# Mutating a nanobody against a Devosia plasmid stabilization protein

The target was a plasmid stabilization protein from an unclassified Devosia, or possibly one domain of it.

Target sequence: MRWSREATKNLVELEAFLARNRPPAAARAAQIILEGVRQLRTFPASGRPADDTIDGTRDLIVPFGDGGYDIRYVLIDDDVVINAIRHTRQAGF

Starting nanobody, numbered sequentially along the chain: QVQLVESGGGLVQVGGSLRLSCVVSGSEGELIDIGWYRQAPGKRREMVADIIGASLTDYAGSVKGRFTISRDNAKKTSYLQMNNVKPEDTGVYYCRLNYDGSYWGQGTQVTVSS

Backbone model:
């Protein structure tokens, strides 16, 4: 597993944002995101092909409340490269 | 260039304690995915403990409640506190960083004596 510089920044900023804006839920949300990352170590192909790219980029959607988080990655010879982590704005999944 | 240097290994008596350190150089930002692995003679390298993100830790079942992983991002250092050590904890302990690649240290020997 590898982390892009952008994905590292995304995770740090997202955890900080959750701690400031949603303290009661911040620990659970952070844990669910990081459990999604750990899932990709075991099941690299468990994400879906990204709808907005054609380059083999995948999305693992991690549901939380009415929204969730998107772990965007590429799979190169079973090696996971995490490219971005972001909050989704869509209800349900 | 990213380098990992483990230290703090040595001889420890059964039931004793030891603290391992891993100093990371050549990386930028926080150490968001760092862990410890070990290899006993004639066995495969196995995960001992890791940290992902700010605080998500995981431990091998054989070390839960005895070992504690920690990280100091200001010092670019991860620690493995080994308490109540057992003979089966003997092996070479490696630090691993997942960053723009996967990086390993050269290892530090831990020997548990009765």
């Amino acid at each position: 597993m590898r982390w892009s510089r952008e994905a590292t920044k995304n995770l740090v900023e997202l955890e900080a944002f959750l701690a400031r804006n949603r303290p009661p839920a911040a620990a659970r949300a952070a844990q669910i995101i990081l459990e999604g990352v750990r899932q990709l170590r075991t099941f690299p192909a468990s994400g879906r092909p990204a709808d907005d790219t054609i380059d083999g980029t995948r999305d693992l959607i991690v549901p939380f409340g009415d929204g969730g988080y998107d772990i965007r990655y590429v799979l190169i010879d079973d090696d996971v490269v995490i490219n971005a982590i972001r909050h989704t704005r869509q209800a349900g999944f | 260039q990213v380098q990992l240097v483990e230290s703090g290994g040595g001889l420890v008596q059964v039931g004793g304690s030891l603290r391992l350190s891993c100093v990371v150089s050549g990386s930028e930002g926080e150490l968001i995915d760092i862990g410890w692995y070990r290899q006993a003679p004639g066995k495969r390298r196995e995960m001992v403990a890791d940290i992902i993100g700010a605080s998500l830790t995981d431990y091998a079942g054989s070390v839960k409640g005895r070992f504690t992983i920690s990280r100091d991002n200001a010092k670019k250092t991860s620690y493995l506190q080994m308490n109540n050590v057992k003979p089966e904890d003997t092996g070479v302990y490696y630090c691993r960083l997942n960053y723009d690649g996967s990086y390993w240290g050269q290892g530090t020997q831990v020997t548990v004596s009765s």

All complexes were modelled, so the structures and binding outcomes are predictions rather than measurements.

Mutant 1. E30N+G53F+L56F was made on the starting nanobody, which served as the template, meaning the best design so far. In CDR1, E30 had rested against target V12. In CDR2, G53 had grazed target L11, E15 and L34, and L56 had packed against L34. Predicted binding was greatly reduced, and the template stayed. With no reliable pose, new contacts could not be read. The added rings may have crowded the target's helices, but no single mutation could be blamed.

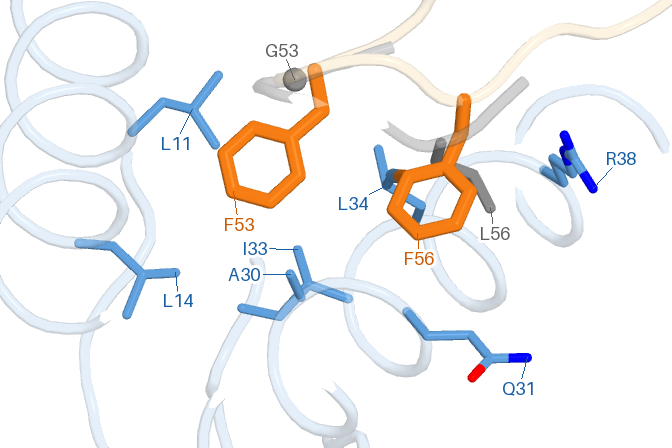
Binder mutations G53F and L56F near target L11, A30, I33 and L34, with old side chains in gray, new ones in orange and target residues in blue. Here and below, any dashes link polar atoms that lie close in one sampled model; the text counts only contacts that most of the models share.

Mutant 2. D33N removed a negative charge from CDR1, where the aspartate had packed and hydrogen-bonded with target W3 and formed a salt bridge with R41. Predicted affinity rose, and this became the template. N33 hydrogen-bonded to target T8 as the pose shifted. Binder S55 gained hydrogen bonds to target E15, and binder I32 moved from W3 toward V12, while binder L56 and N98 lost their packing on L34 and M1, respectively. Unlike a carboxylate, an amide can donate hydrogen bonds, which may have favored a new seating worth more than the salt bridge.

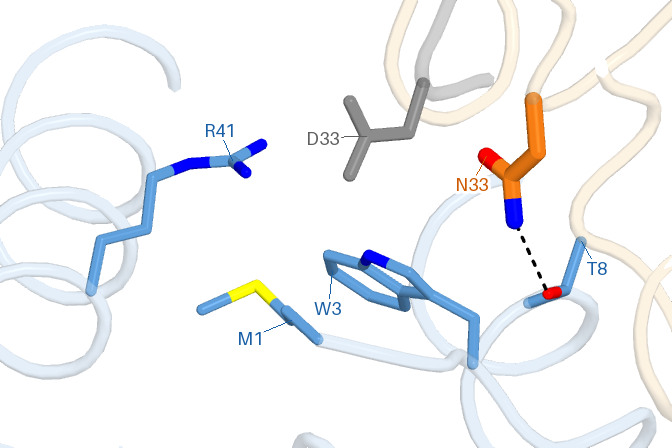
Binder mutation D33N with target M1, W3, T8 and R41.

Mutant 3. E30K+N33D+T57I restored the aspartate and added a mutation in each of CDR1 and CDR2. N33 had bonded to target T8, E30 had no persistent partner, and T57 only brushed target L34 and R38. The modelled interface deteriorated sharply, leaving no dependable pose, and the template was kept. Losing the amide plausibly contributed, although the combination could not establish that.

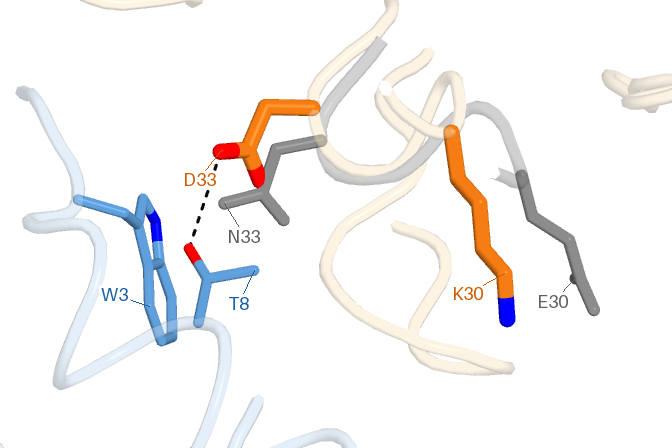
Binder mutations N33D and E30K, shown with target W3 and T8.

Mutant 4. N33R put a long, positive side chain in place of the asparagine bonded to target T8. Predicted affinity fell steeply, and the mutation was dropped. No convincing complex emerged. Arginine may have been too large for the space by target W3 and T8, or been repelled by target R41.

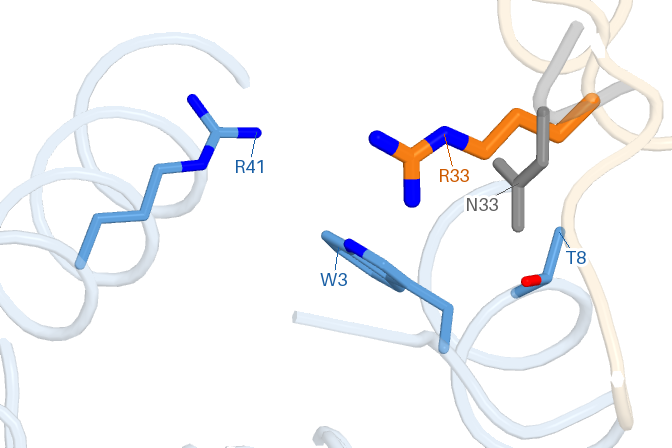
Binder mutation N33R with target W3, T8 and R41.

Mutant 5. N33K exchanged the same partner of target T8 for a slimmer, flexible cation. Predicted binding was again much reduced, with no trustworthy pose, so N33 stayed. Lysine shares both length and charge with arginine, and either property could have been responsible.

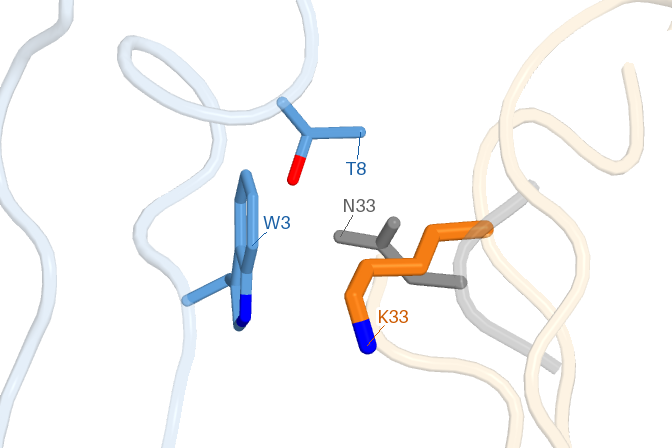
Binder mutation N33K with target W3 and T8.

Mutant 6. G29F added an aromatic ring at a CDR1 position that had no lasting contact with the target. Predicted binding was essentially unchanged, and the template stood. F29 found no partner either, although binder L56 picked up contacts with target E15 and L34. The ring probably lay too far away to bury any target surface.

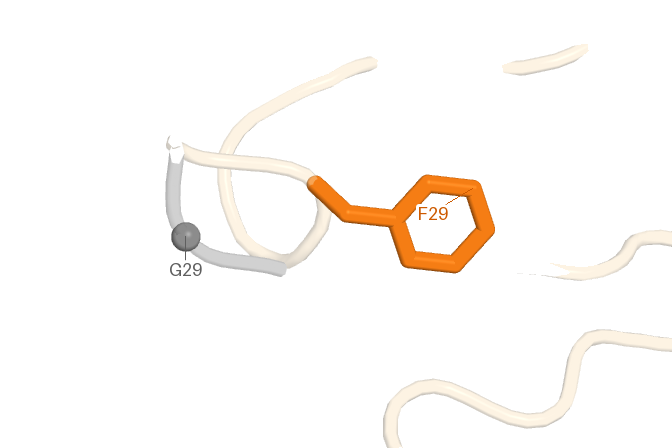
Binder mutation G29F, with the old binder overlaid on the new pose and no target residue near enough to draw.

Mutant 7. L56F, now alone, enlarged the CDR2 leucine that lay against target L11 and A30. The modelled interface deteriorated, and leucine was retained. F56 still touched A30 but traded L11 for E15. A flat, rigid ring seemed to fit this hydrophobic patch less well than a branched aliphatic chain.

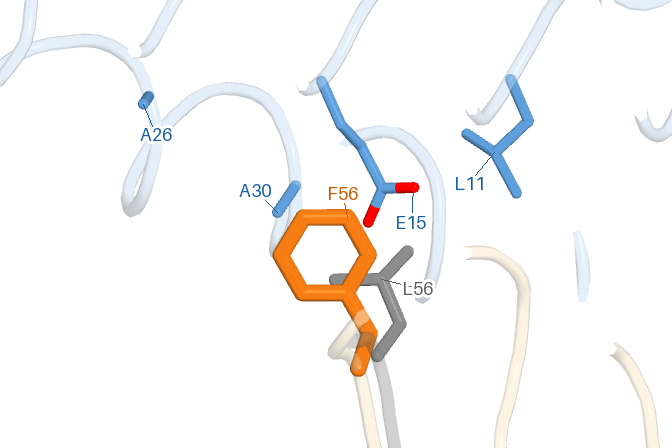
Binder mutation L56F among target L11, E15, A26 and A30.

Mutant 8. S55V removed a hydroxyl from CDR2, where serine had made both side-chain and backbone hydrogen bonds with target E15. Predicted affinity held about level, so the template remained. V55 kept the backbone bond and packed against E15, while binder I52 gained contact with target V37. The extra packing may have offset the lost hydroxyl bond.

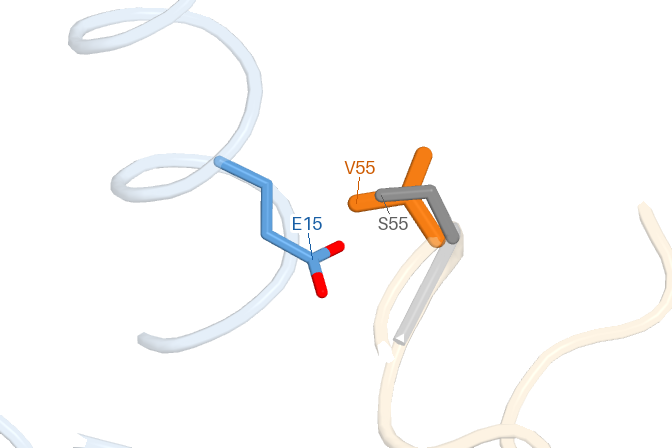
Binder mutation S55V beside target E15.

Mutant 9. I32Y placed a larger, aromatic residue in CDR1, where isoleucine had leaned on target T8 and V12. Predicted binding was improved, and Y32 entered the template. The tyrosine touched the same residues, so the contacts alone did not explain the gain. Its longer side chain may have covered this stretch of helix more fully.

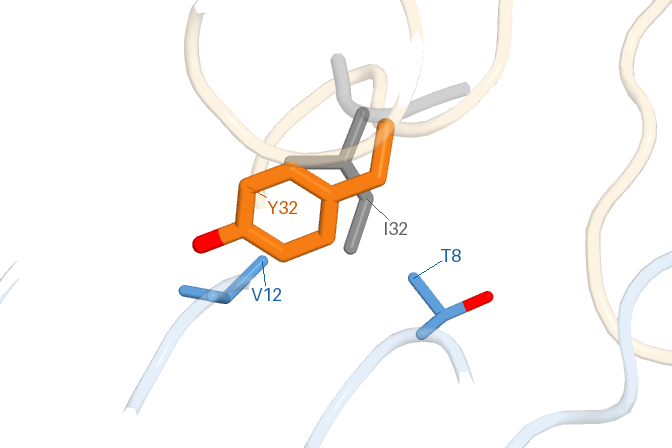
Binder mutation I32Y with target T8 and V12.

Mutant 10. T57A+D58G+N98I altered CDR2 and CDR3 together. T57 had only skimmed target L34, whereas D58 had packed against L34 and R38 and formed salt bridges with R38 and R41. N98 had hydrogen-bonded to the backbone of target M1 and W3 and rested on R2. Predicted affinity fell drastically, and the mutant was set aside without a credible pose. Glycine and isoleucine cannot make those polar side-chain contacts, a likely cause, though the individual costs were not separated.

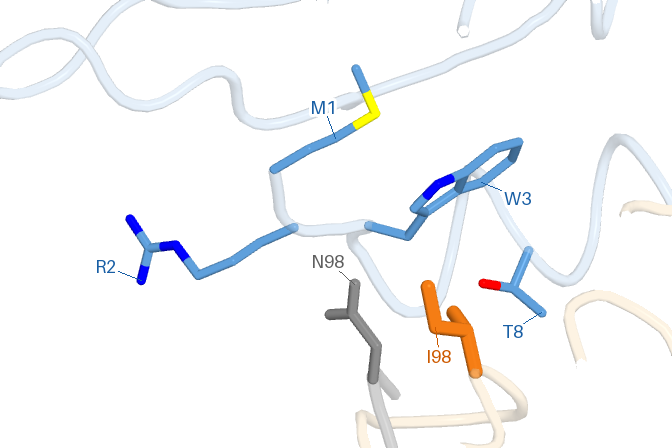
Binder mutation N98I with target M1, R2, W3 and T8.

Mutant 11. D58Q substituted a longer, neutral amide for the aspartate paired with target R38 and R41. Predicted binding was reduced, and D58 stayed in the template. Q58 hydrogen-bonded to target R41 and the backbone of L34, but the salt bridges were gone. This suggested that the arginines preferred a negative charge to a merely polar partner.

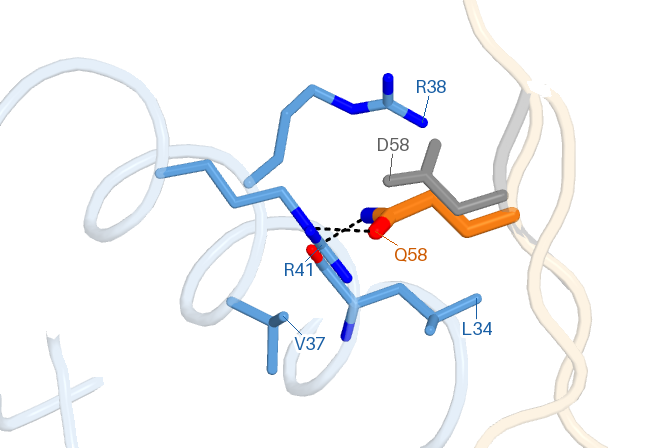
Binder mutation D58Q with target L34, V37, R38 and R41.

Mutant 12. Y99D introduced an acid into CDR3, replacing a tyrosine that had hydrogen-bonded to target R5 and packed against R5 and T8. The modelled interface came out about as good as before, and the template was unaltered. D99 lost T8 but formed a salt bridge with R5. Binder N98 added packing on target W3, and binder D100 bonded to the R5 backbone. These gains apparently just balanced the loss of the ring.

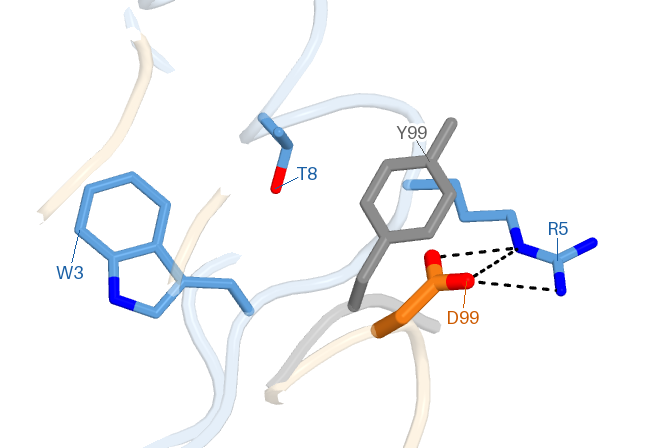
Binder mutation Y99D with target W3, R5 and T8.

Mutant 13. I52L+A54F+D100K combined changes in CDR2 with a charge reversal in CDR3. I52 had packed on target W3, and A54 had touched V12 and bonded to E15 through its backbone. D100 had made a backbone-to-backbone hydrogen bond with target W3, while packing and forming a salt bridge with R5. The modelled interface deteriorated severely, no pose could be trusted, and none of the mutations was kept. A lysine facing R5 was a plausible culprit, but poor fit at 52 or 54 was also possible.

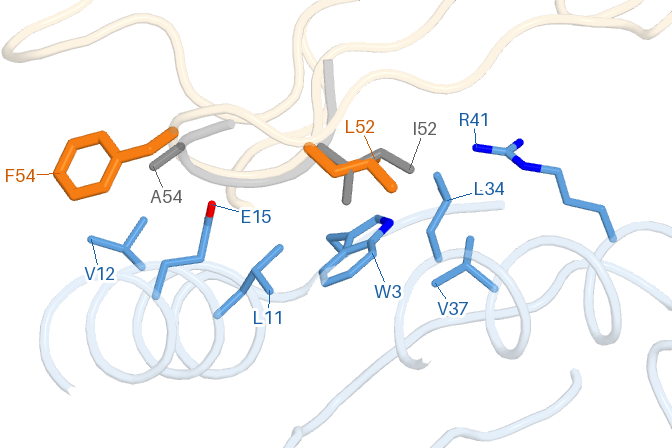
Binder mutations I52L and A54F with target W3, L11, V12, E15 and L34.

Mutant 14. Y32R swapped the ring lying on target T8 and V12 for a long, charged chain. Predicted affinity hardly moved, and the template kept Y32. R32 packed against the same residues, presumably through its hydrocarbon stem. Since tyrosine had outdone isoleucine and arginine matched it, reach seemed to matter more than aromaticity.

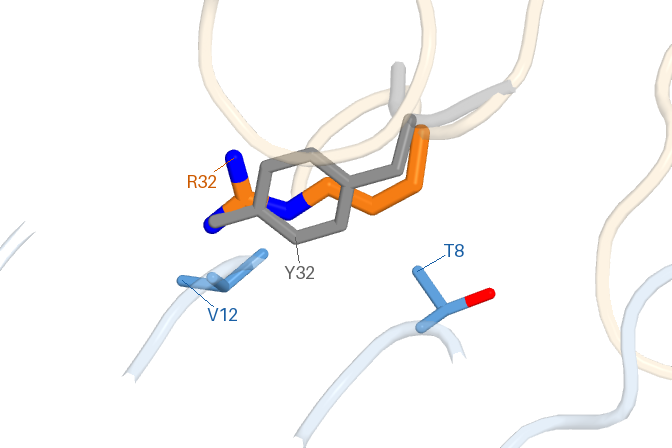
Binder mutation Y32R with target T8 and V12.

Mutant 15. A54L extended the small CDR2 residue that touched target V12 and made a backbone hydrogen bond to E15. The modelled interface improved, giving a new template. L54 preserved those contacts and also packed against target E15 and A16, probably burying more of the helix surface. Binder N33 lost packing on target W3, while framework K64 no longer lay close to the like-charged target R38, which may also have helped.

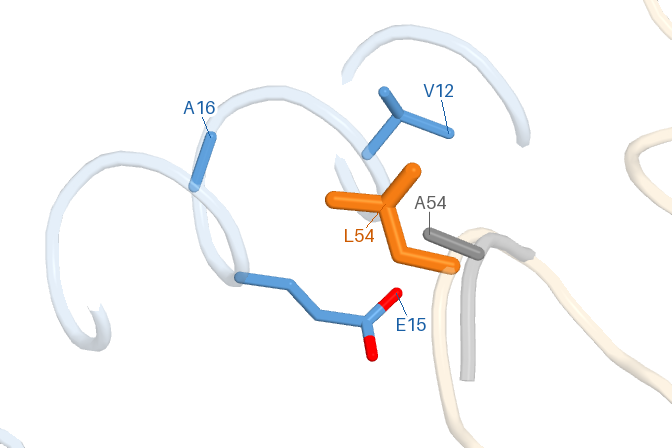
Binder mutation A54L with target V12, E15 and A16.

Mutant 16. N33W put a bulky, uncharged ring system in place of the amide bonded to target T8. Predicted binding was drastically reduced, no reliable pose remained, and the template stood. Taken with arginine and lysine, this suggested that excess size was enough to disrupt the site, even without a positive charge.

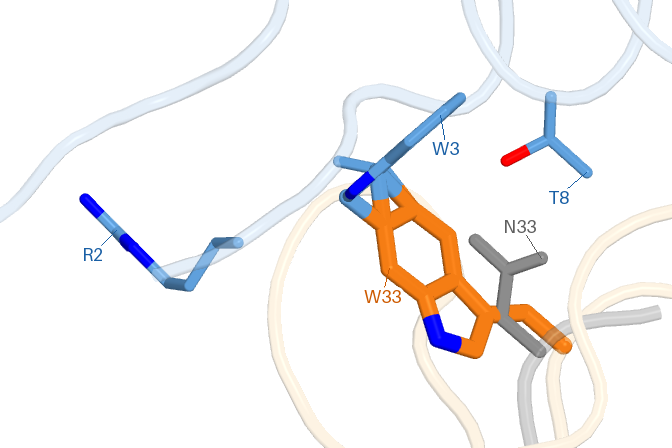
Binder mutation N33W with target R2, W3 and T8.

Mutant 17. Y99F removed the hydroxyl from the CDR3 ring, which in this template packed against target R5 and T8. Predicted binding showed no real change, and the mutation was not adopted. F99 made the same contacts, while binder K64 returned to the vicinity of target R38. The hydroxyl appeared dispensable.

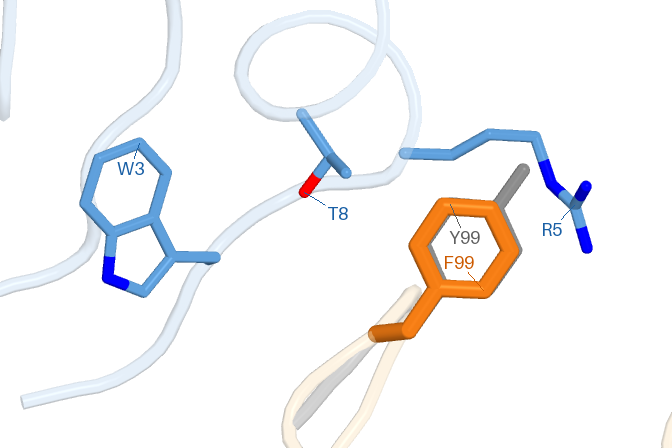
Binder mutation Y99F with target W3, R5 and T8.

Mutant 18. E30K+T57I+Y99D brought together a mutation in each CDR. E30 had no stable target contact, T57 lay at the fringe of target L34 and R38, and Y99 rested on R5 and T8. Predicted affinity rose, and all three mutations were carried forward. D99 formed a salt bridge with target R5, while K30 remained unpartnered and I57 peripheral. Binder N33 regained target W3 and binder D100 packed on S4, although K64 again sat near R38. Y99D alone had been neutral on an earlier template, so no single mutation could take the credit. E30K and T57I were tolerated here, making N33D the likelier problem in mutant 3, though the templates differed.

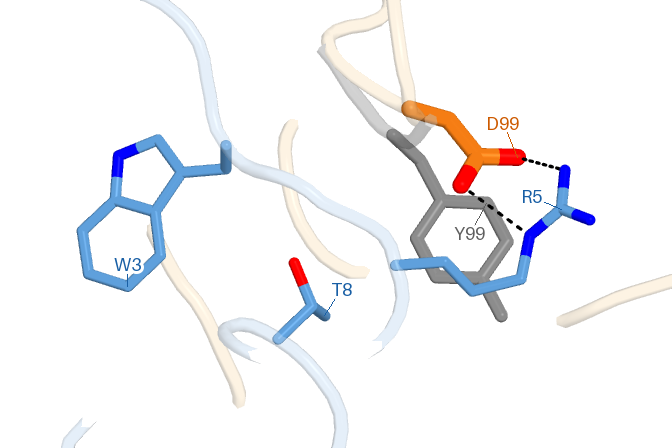
Binder mutation Y99D, from the combined mutant, with target W3, R5 and T8.

Mutant 18 was the best design overall. It carried E30K+I32Y+D33N+A54L+T57I+Y99D, and its confidently modelled complex gave far better predicted binding than the starting nanobody.

Final sequence: QVQLVESGGGLVQVGGSLRLSCVVSGSEGKLYNIGWYRQAPGKRREMVADIIGLSLIDYAGSVKGRFTISRDNAKKTSYLQMNNVKPEDTGVYYCRLNDDGSYWGQGTQVTVSS

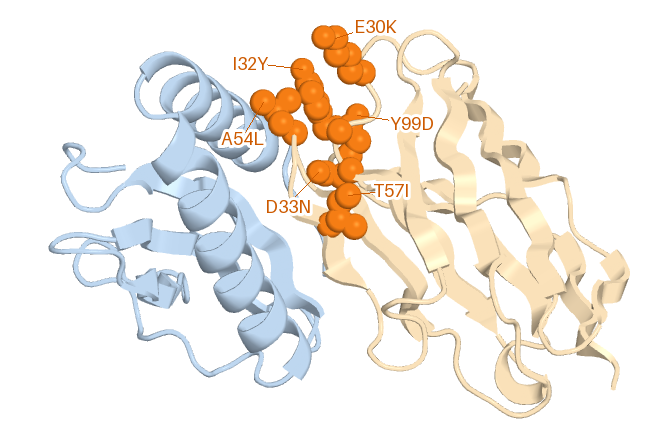
The whole final complex, with the target in pale blue, the binder in pale orange and side chains that differ from the start as orange spheres.

On the target's helices, the predictions favored well-fitted packing: a long side chain such as tyrosine or arginine at binder 32 over T8 and V12, leucine at 54 against V12, E15 and A16, and leucine at 56 against L11, A30, I33 and L34. Target E15 also accepted backbone hydrogen bonds from binder 54 and 55, and either serine or valine served at 55.

Near the target's N-terminus, the models preferred a compact, neutral asparagine at binder 33, bonded to T8 and packed on W3. Binder I52 also rested on W3, while R96, N98 and D100 hydrogen-bonded to the backbone of this end of the target. The target's arginines were met by acids, most clearly binder D58 for R38 and R41, along with D50 for R41 and D100 for R5. Binder 99 could offer R5 either an acid or a ring.

The predictions argued against large residues or a return to aspartate at binder 33, phenylalanine at 56 and loss of the charge at 58, and a ring out of reach at 29 added nothing. They also cautioned against enlarging G53 or removing the polar contacts of N98 and D100, although that evidence came only from combined mutations.